The target was an Hpt domain-containing protein from a Bacteroidales bacterium.

Target sequence: MNRKFKYVKLSYLKELSEESNDFIAEMINIFIRQVPVYITNMNKYLKDRNYEALNREAHTAKSSAMVFNMEETAEILKEIELTANDNNRNSISALISKAGNELNLACRELTDYLSEITNS

Starting antibody Fv, numbered sequentially along each chain: VH: QVQLQESGAELMKPGASVKLSCKTSGYDFIIYFMEWLKQRPGHGLEWVGEIFKFHDFVKYNEKFKGRATFTADTSSNMAYMQLSSLTTEDSAIYYCARDDTTGVYAMDYWGQGTSVTVSS VL: DIVMTQSPSSLSVSAGEKVTLSCKSSQSLYFSFLGLRLLAWYQQKPGQAPKLLIYGADNRASGVPDRFTGSGSGTDFTLTISSVQAEDLAVYYCQNSRFWHVTFGAGTKLELK

Backbone model:
């Protein structure tokens, strides 16, 4: 069974789970539920100029992305976390869109993987 | 505001199929999980499964796999559950419910329920 | 599947009394990676759909009176109603969602004397 992941690597999650499909499925399920929340909240906090909340949300999203070894996405989220302010709102909005798109594409990859490990 | 309106009561014969509907309003249907639940008198609540239209994702409780089918029409904000090969044990109230965007299975809005009666 | 055991199955109390409802799971509901307890409580009044009371074991849902308190960890959870009101007559269900599978307890029926 070959999986082609563009955004995700499962090596860390598989090591943590000791290759348990039930644990992996649970982690993936929680991630795909949380990604829309991360994107919605980051956009809301930016709109509201609430940079403290934006930084916390970006940090949480980054931590979740790192479980799936999404290194490039995590760097985008780290930049949002560390740099967002009133002087760069358009730039930060673009970063949220980019990270959000990558997170959503990762979710599609993971959803396909879930179908394979839960339907066999 | 947030509302889930379910279809009307169904009287069915064993072996038939039924299709229940859930019309949503007041929120973005696509980005929330929708749960389907069964409640028989004296048996409490049983999870049938879920649909997440944003990623075209479905998960069925194993007890209903192969008989239950979830679909949705995003243009009309309608979700559907079809249940085939009905028996008297399928006589129940069926709910659709929105899962909270927190990602931890918190069904914060429920439809009013659809009664299905299967009699020989 | 994780089995959820609720006790008592029914309870008859006077208005103003404090009640405690028990929910025990056959496996831990603690999801350590996110520090979450995957346990919710629902209230269902006669002829109505269930209503979310508590999520994450101890967080009150919007609009839920503060007399409702969830607590517990691991496999043992409680719902406490500090001073029962007439409007609290209902069946109370706990819900598990560990391992991507949702299960409910059989419910506790609360009645007033």
């Amino acid at each position: 069974m070959n999986r082609k992941f563009k955004y995700v690597k499962l090596s860390y999650l598989k090591e943590l789970s000791e290759e348990s499909n039930d644990f992996i499925a649970e982690m993936i399920n929680i991630f795909i539920r949380q990604v829309p929340v991360y994107i919605t909240n980051m956009n809301k906090y930016l709109k509201d100029r609430n940079y403290e909340a934006l930084n916390r949300e970006a940090h949480t999203a980054k931590s979740s992305a790192m479980v799936f070894n999404m290194e490039e996405t995590a760097e985008i989220l780290k930049e949002i976390e560390l740099t967002a302010n009133d002087n760069n709102r358009n730039s930060i909005s673009a970063l949220i869109s980019k990270a959000g798109n990558e997170l959503n594409l990762a979710c599609r990859e993971l959803t396909d993987y879930l179908s394979e490990i839960t339907n066999s | 505001q947030v509302q889930l309106q379910e279809s009307g009561a169904e009287l069915m014969k064993p072996g038939a199929s039924v299709k229940l509907s859930c019309k949503t309003s007041g929120y973005d249907f696509i980005i929330y999980f929708m749960e389907w639940l069964k409640q028989r008198p004296g048996h409490g609540l049983e999870w049938v499964g879920e649909i997440f239209k944003f990623h075209d994702f479905v998960k069925y409780n194993e007890k209903f796999k192969g008989r239950a089918t979830f679909t949705a029409d995003t243009s009309s904000n309608m979700a559907y559950m079809q249940l085939s090969s009905l028996t008297t044990e399928d006589s129940a109230i069926y709910y659709c419910a929105r899962d909270d965007t927190t990602g931890v299975y918190a069904m914060d809005y429920w439809g009013q329920g659809t009664s299905v009666t299967v009699s020989s | 599947d994780i089995v959820m055991t609720q006790s008592p199955s029914s309870l008859s109390v006077s208005a103003g009394e404090k009640v405690t409802l028990s929910c025990k799971s056959s496996q831990s509901l603690y999801f350590s990676f996110l520090g979450l307890r995957l346990l919710a409580w629902y209230q269902q009044k006669p002829g109505q759909a269930p209503k979310l009371l508590i999520y994450g074991a101890d967080n009150r849902a919007s609009g839920v009176p503060d007399r409702f308190t969830g607590s517990g960890s691991g496999t043992d959870f409680t719902l406490t109603i500090s001073s029962v009101q007439a409007e609290d007559l209902a069946v109370y269900y706990c819900q598990n969602s560990r391992f991507w599978h949702v299960t409910f307890g059989a419910g506790t029926k609360l009645e007033l004397k």

All structures and binding changes here were computed by a predictive model, not measured.

## Round 1

Tyrosine went in place of heavy His55, a CDR-H2 residue lying against target Asn104 and Cys107. In the light chain, leucine replaced Phe31 (on target Phe23, Glu26, Met27 and Ile30), proline replaced Phe99 (backbone hydrogen-bonded to target Glu26), and threonine replaced Trp100 (on target Ala25, Leu114 and Thr118).

Carrying these swaps, the binder was predicted to bind better, and it became the parent sequence. Heavy Tyr55 hydrogen-bonded to target Asn104 and reached on to Ile32, Pro36 and Arg108. Light Pro99 settled against target Glu26, Asn29 and Ile30, while light Leu31 and Thr100 covered less than their predecessors. The tyrosine's reach may have helped, but no swap was isolated.

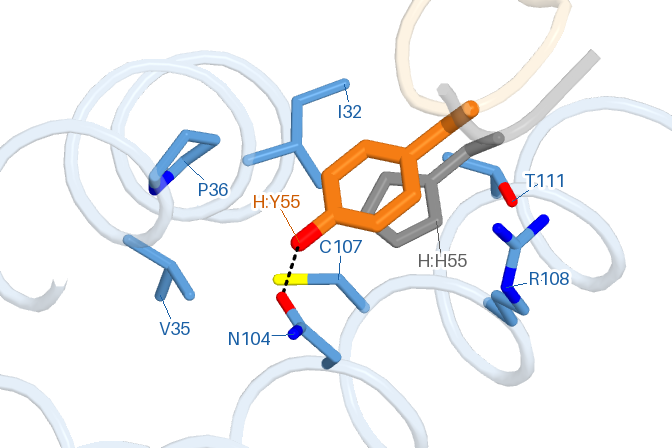
Tyrosine (orange) in place of heavy His55 (gray), with target Ile32, Pro36, Asn104, Cys107 and Arg108 (blue). Throughout, dashed lines are the polar contacts of just the one model drawn; the discussion ignores those that don't recur across predictions.

## Round 2

Aspartate went in place of heavy Tyr55, with its broad patch around target Asn104, and tyrosine replaced heavy Phe52, on target Pro36. Histidine replaced heavy Tyr105, which grazed target Ile30 and Gln34, and isoleucine replaced light Thr100, on target Glu26.

Were these swaps made, binding would probably be severely compromised. The model could not place the antibody reliably. A short, charged aspartate in a partly greasy site was one plausible culprit.

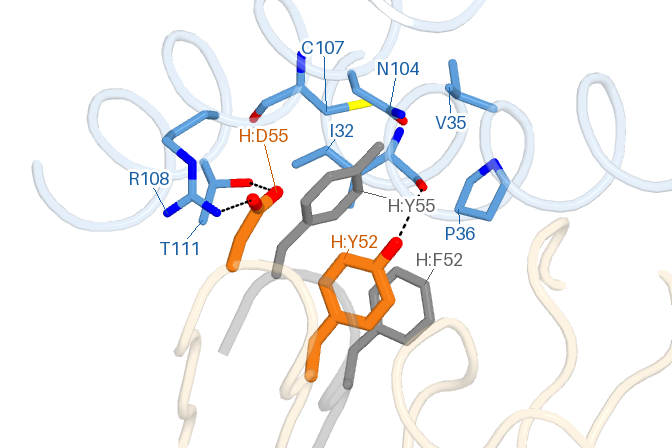
Aspartate and tyrosine in place of heavy Tyr55 and Phe52, near target Ile32, Pro36 and Asn104.

## Round 3

Leucine went in place of heavy Phe52, on target Pro36, and phenylalanine replaced heavy Tyr105, at the edge of target Ile30 and Gln34. Proline replaced heavy Lys53 and phenylalanine replaced light Val102, both positions without a lasting contact.

Once these were made, the predicted interaction was essentially preserved, and the parent sequence stayed. Heavy Phe105 leaned on target Ile30 and Arg33, but heavy Leu52 only brushed the target and heavy Phe54 lost its backbone hydrogen bond to target Arg108. Gains and losses may have cancelled.

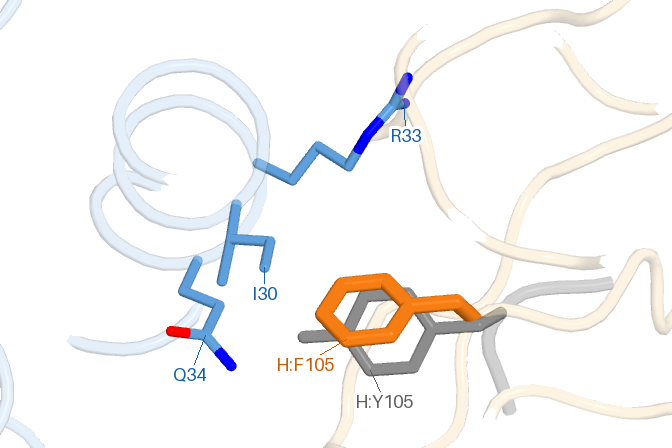
Phenylalanine in place of heavy Tyr105, with target Ile30, Arg33 and Gln34.

## Round 4

Glutamate went in place of heavy Thr102, which rested on target Val37 from CDR-H3.

With glutamate in place, the target was engaged about as well in the prediction, and the swap was not kept. The contact survived, presumably through the side chain's methylenes, but no salt bridge formed, and heavy Phe54's hydrogen bond to target Arg108 lapsed.

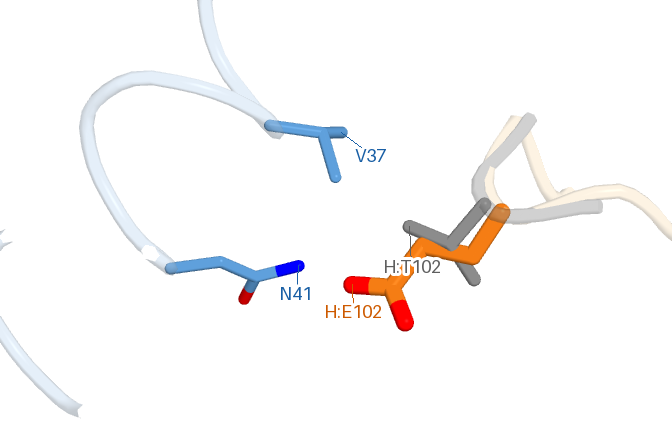
Glutamate in place of heavy Thr102, with target Val37 and Asn41.

## Round 5

Glutamine went in place of heavy Phe57, whose ring lay against target Ile32, Thr111 and Leu114.

Probably, this left the binder holding the target far less tightly, and no dependable complex emerged. A flexible, polar amide seemed a poor substitute for a ring covering this largely hydrophobic helical surface.

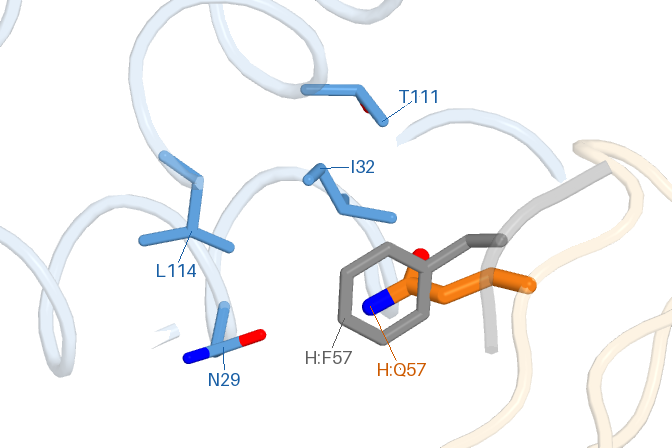
Glutamine in place of heavy Phe57, with target Ile32, Thr111 and Leu114.

## Round 6

Tyrosine went in place of heavy Phe54, which touched target Pro36 and Asn104 and hydrogen-bonded through its backbone to target Arg108.

Carrying tyrosine, the binder was predicted to bind like the parent sequence, which stood. The ring kept its neighbours and gained a hydrogen bond to target Asn104, but the Arg108 bond went and heavy Phe57 left target Ile32. It looked like an even trade.

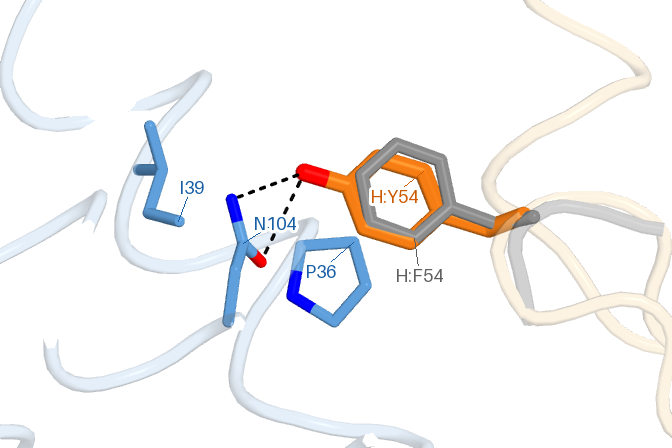
Tyrosine in place of heavy Phe54, with target Pro36, Ile39 and Asn104.

## Round 7

Proline went in place of heavy Phe33, a CDR-H1 residue covering target Ile32 and Arg33.

If this swap were made, binding would probably be compromised, and it was dropped. Proline kept only target Arg33. Heavy Phe57 also lost target Ile32, and heavy Tyr55 lost its Asn104 hydrogen bond and Arg108 contact. The phenylalanine may have both covered the isoleucine and steadied CDR-H2.

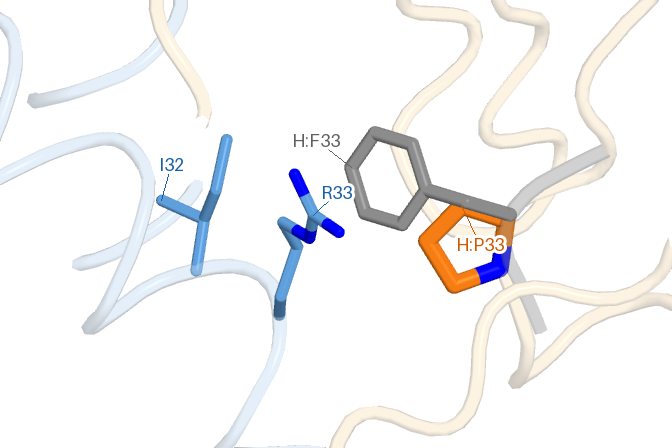
Proline in place of heavy Phe33, with target Ile32 and Arg33.

## Round 8

Valine went in place of light Leu34, which met target Ile30 from CDR-L1.

Once valine was in, the modelled interaction remained much as in the parent sequence, which was retained. The shorter side chain fell out of contact, while heavy Asp56 gained a salt bridge to target Arg108. The leucine's contact appeared dispensable.

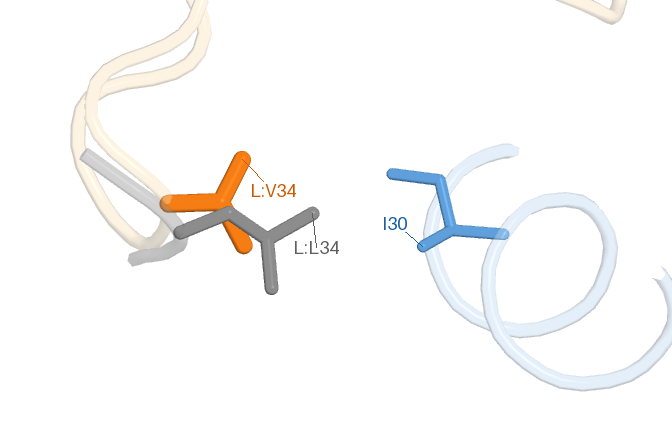
Valine in place of light Leu34, with target Ile30.

## Round 9

Methionine went in place of the same light Leu34, beside target Ile30.

With methionine in place, predicted engagement matched the parent sequence, which again stood. The longer chain found target Met27 instead, suggesting that this position tolerated different hydrophobic shapes.

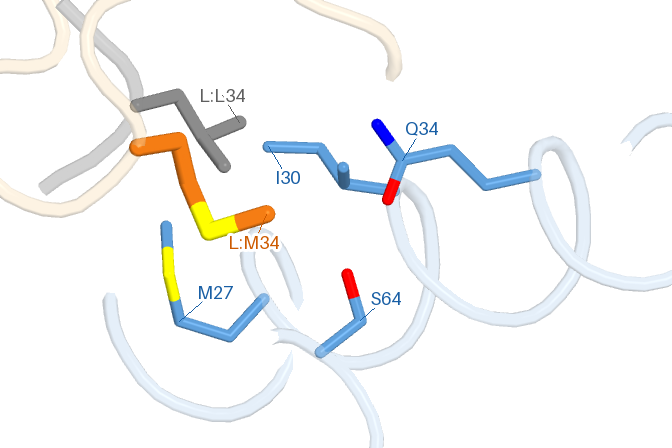
Methionine in place of light Leu34, with target Met27 and Ile30.

## Round 10

Isoleucine went in place of heavy Asp99, which formed a salt bridge from CDR-H3 to target Arg33.

Probably, this left the binder holding on about as tightly, and it was not carried forward. The isoleucine made no lasting contact, though heavy Tyr105 closed onto target Ile30. Heavy Glu50, the arginine's other partner in the starting design, may have made the lost bridge redundant.

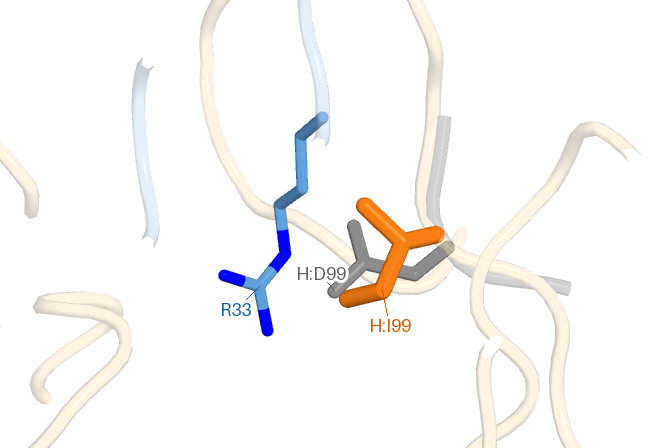
Isoleucine in place of heavy Asp99, with target Arg33.

## Round 11

Phenylalanine went in place of heavy Tyr55, the hydrogen-bond partner of target Asn104. Tyrosine replaced light Phe33, on target Leu16, Met27 and Val67, and glutamate replaced light Arg98, salt-bridged to target Glu26.

Carrying these swaps, the binder was predicted to bind far worse, with no trustworthy docking arrangement. Setting an acid opposite target Glu26 could explain it, as could removing one hydroxyl or pushing another into a hydrophobic patch.

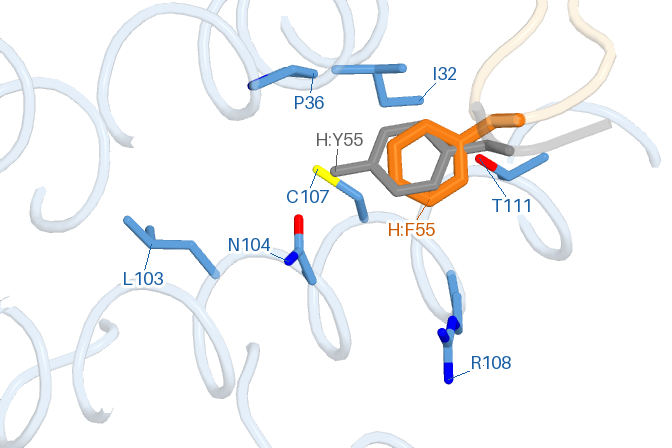
Phenylalanine in place of heavy Tyr55, with target Pro36, Asn104, Cys107 and Arg108.

## Round 12

Isoleucine went in place of heavy Phe54, whose ring touched target Pro36 and Asn104 and whose backbone bonded to target Arg108.

If this swap were made, binding would probably be greatly improved, and the variant became the parent sequence. Isoleucine gave up target Asn104 but kept Pro36 and the backbone bond. Heavy Asp56 bridged to target Arg108, heavy Tyr55 reached target Thr111, and heavy Phe52 moved from target Pro36 to Ile32, which heavy Phe57 released. A compact, branched residue may have let CDR-H2 seat better than either ring did. The new bridge alone seemed insufficient, having appeared in round 8 without benefit.

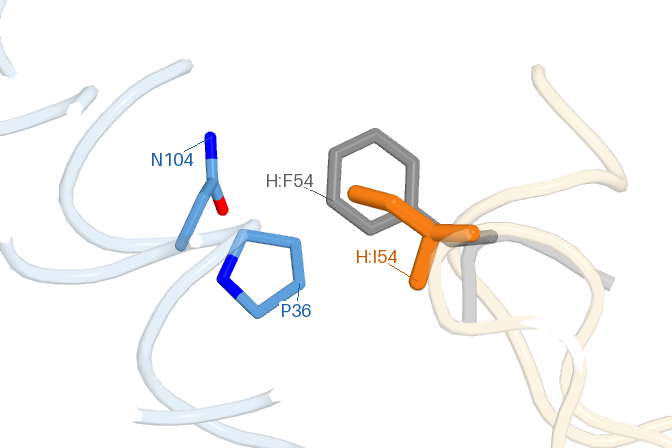
Isoleucine in place of heavy Phe54, with target Pro36 and Asn104.

## Round 13

In the heavy chain, leucine went in place of Phe52 (on target Ile32), valine replaced Tyr55 (spanning target Ile32, Pro36 and Asn104 through Thr111), and serine replaced Asp56 (bridged to target Arg108). Methionine replaced light Leu34, on target Ile30.

Once these were made, the predicted interaction was badly undermined. Heavy Val55 held only target Asn104, Cys107 and Arg108, without the hydrogen bond, and heavy Leu52 and Ser56 scarcely reached the target. Light Met34 kept its contact, so the thinning of CDR-H2 was the likelier cause.

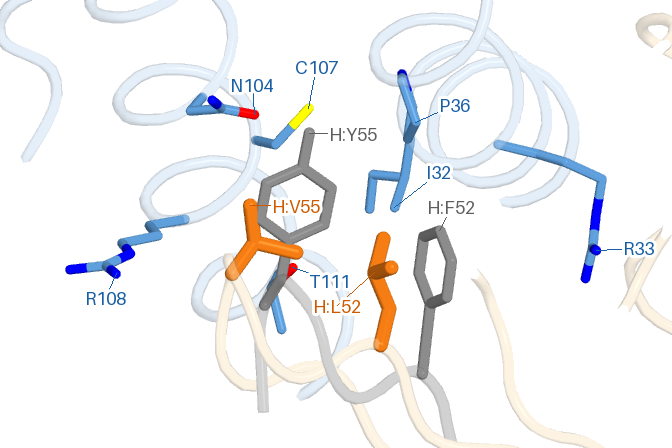
Valine and leucine in place of heavy Tyr55 and Phe52, with target Ile32, Pro36, Asn104 and Arg108.

## Round 14

In the heavy chain, isoleucine went in place of Phe33 (on target Ile32 and Arg33), proline replaced Phe52 (on target Ile32), and tyrosine replaced Phe57 (on target Thr111 and Leu114). Tyrosine also replaced light Leu31, on target Glu26.

With these in place, the target was predicted to be engaged far worse. Heavy Ile33 and Pro52 both missed target Ile32, and heavy Asp56 lost its salt bridge. Heavy Tyr57 kept its contacts, and light Tyr31 even hydrogen-bonded to target Glu26. Uncovering Ile32 may have outweighed that gain, echoing round 7.

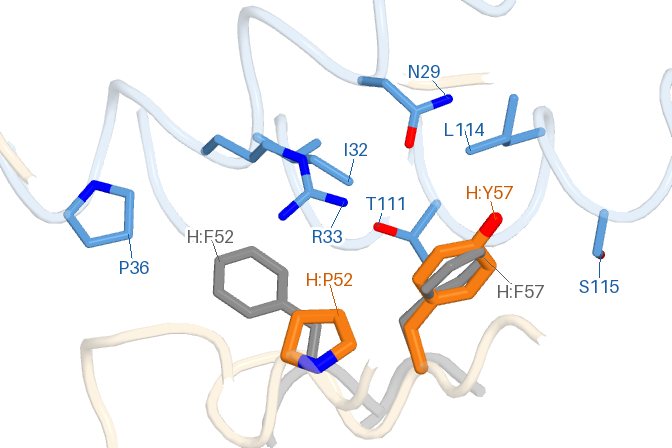
Tyrosine and proline in place of heavy Phe57 and Phe52, with target Ile32, Thr111 and Leu114.

## Round 15

Glutamate went in place of heavy Thr102, now just skimming target Val37, and phenylalanine replaced heavy Tyr105, on target Arg33. Threonine replaced light Ser97, which had no stable contact.

Probably, these swaps left the binder holding the target more tightly, and they were kept. Heavy Phe105 spread across target Asn29, Ile30 and Arg33, while the other new residues made no lasting contact. Light Leu31, Phe33 and Leu34 picked up target Phe23, Leu16 and Met27, respectively. The phenylalanine was a plausible contributor, although it was never tried alone and its combination in round 3 had been neutral.

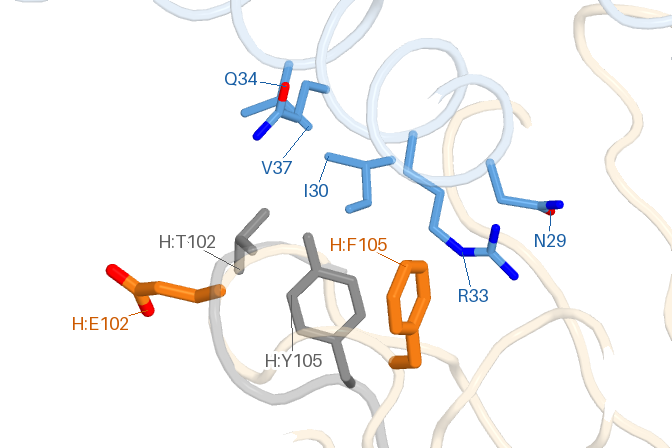
Phenylalanine and glutamate in place of heavy Tyr105 and Thr102, with target Asn29, Ile30, Arg33 and Val37.

## The design and its target

The best design combined rounds 1, 12 and 15. It had a confidently modelled interface and was predicted to bind far better than the start.

Its sequence: VH: QVQLQESGAELMKPGASVKLSCKTSGYDFIIYFMEWLKQRPGHGLEWVGEIFKIYDFVKYNEKFKGRATFTADTSSNMAYMQLSSLTTEDSAIYYCARDDTEGVFAMDYWGQGTSVTVSS VL: DIVMTQSPSSLSVSAGEKVTLSCKSSQSLYLSFLGLRLLAWYQQKPGQAPKLLIYGADNRASGVPDRFTGSGSGTDFTLTISSVQAEDLAVYYCQNTRPTHVTFGAGTKLELK

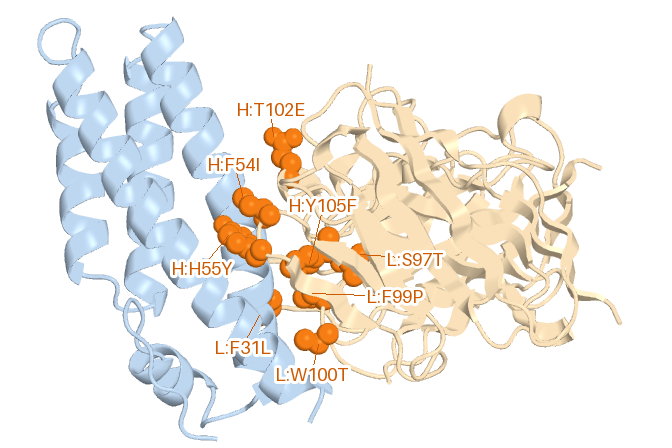
The final complex, with the target pale blue, the binder pale orange and the changed side chains as orange spheres.

The predictions favored hydrophobic cover of the target's helices. Single swaps gave the firmest evidence: phenylalanine at heavy 57 over target Thr111 and Leu114, phenylalanine at heavy 33 over target Ile32 and Arg33, and isoleucine rather than a ring at heavy 54, beside target Pro36. Combined swaps pointed less firmly to tyrosine at heavy 55, bonding to target Asn104, and phenylalanine at heavy 52 and 105.

Heavy Glu35, Glu50 and Asp99 surrounded target Arg33, though Asp99 appeared expendable. Heavy Asp56 paired with target Arg108, and light Arg98 with target Glu26. Light Phe33 filled the hydrophobic patch around target Leu16, Phe23 and Met27, while light 34 and heavy 102 accepted the alternatives tried.

The predictions argued against glutamine at heavy 57 and proline at heavy 33 and, more tentatively, against shrinking heavy 55, uncovering target Ile32 or placing an acid opposite target Glu26.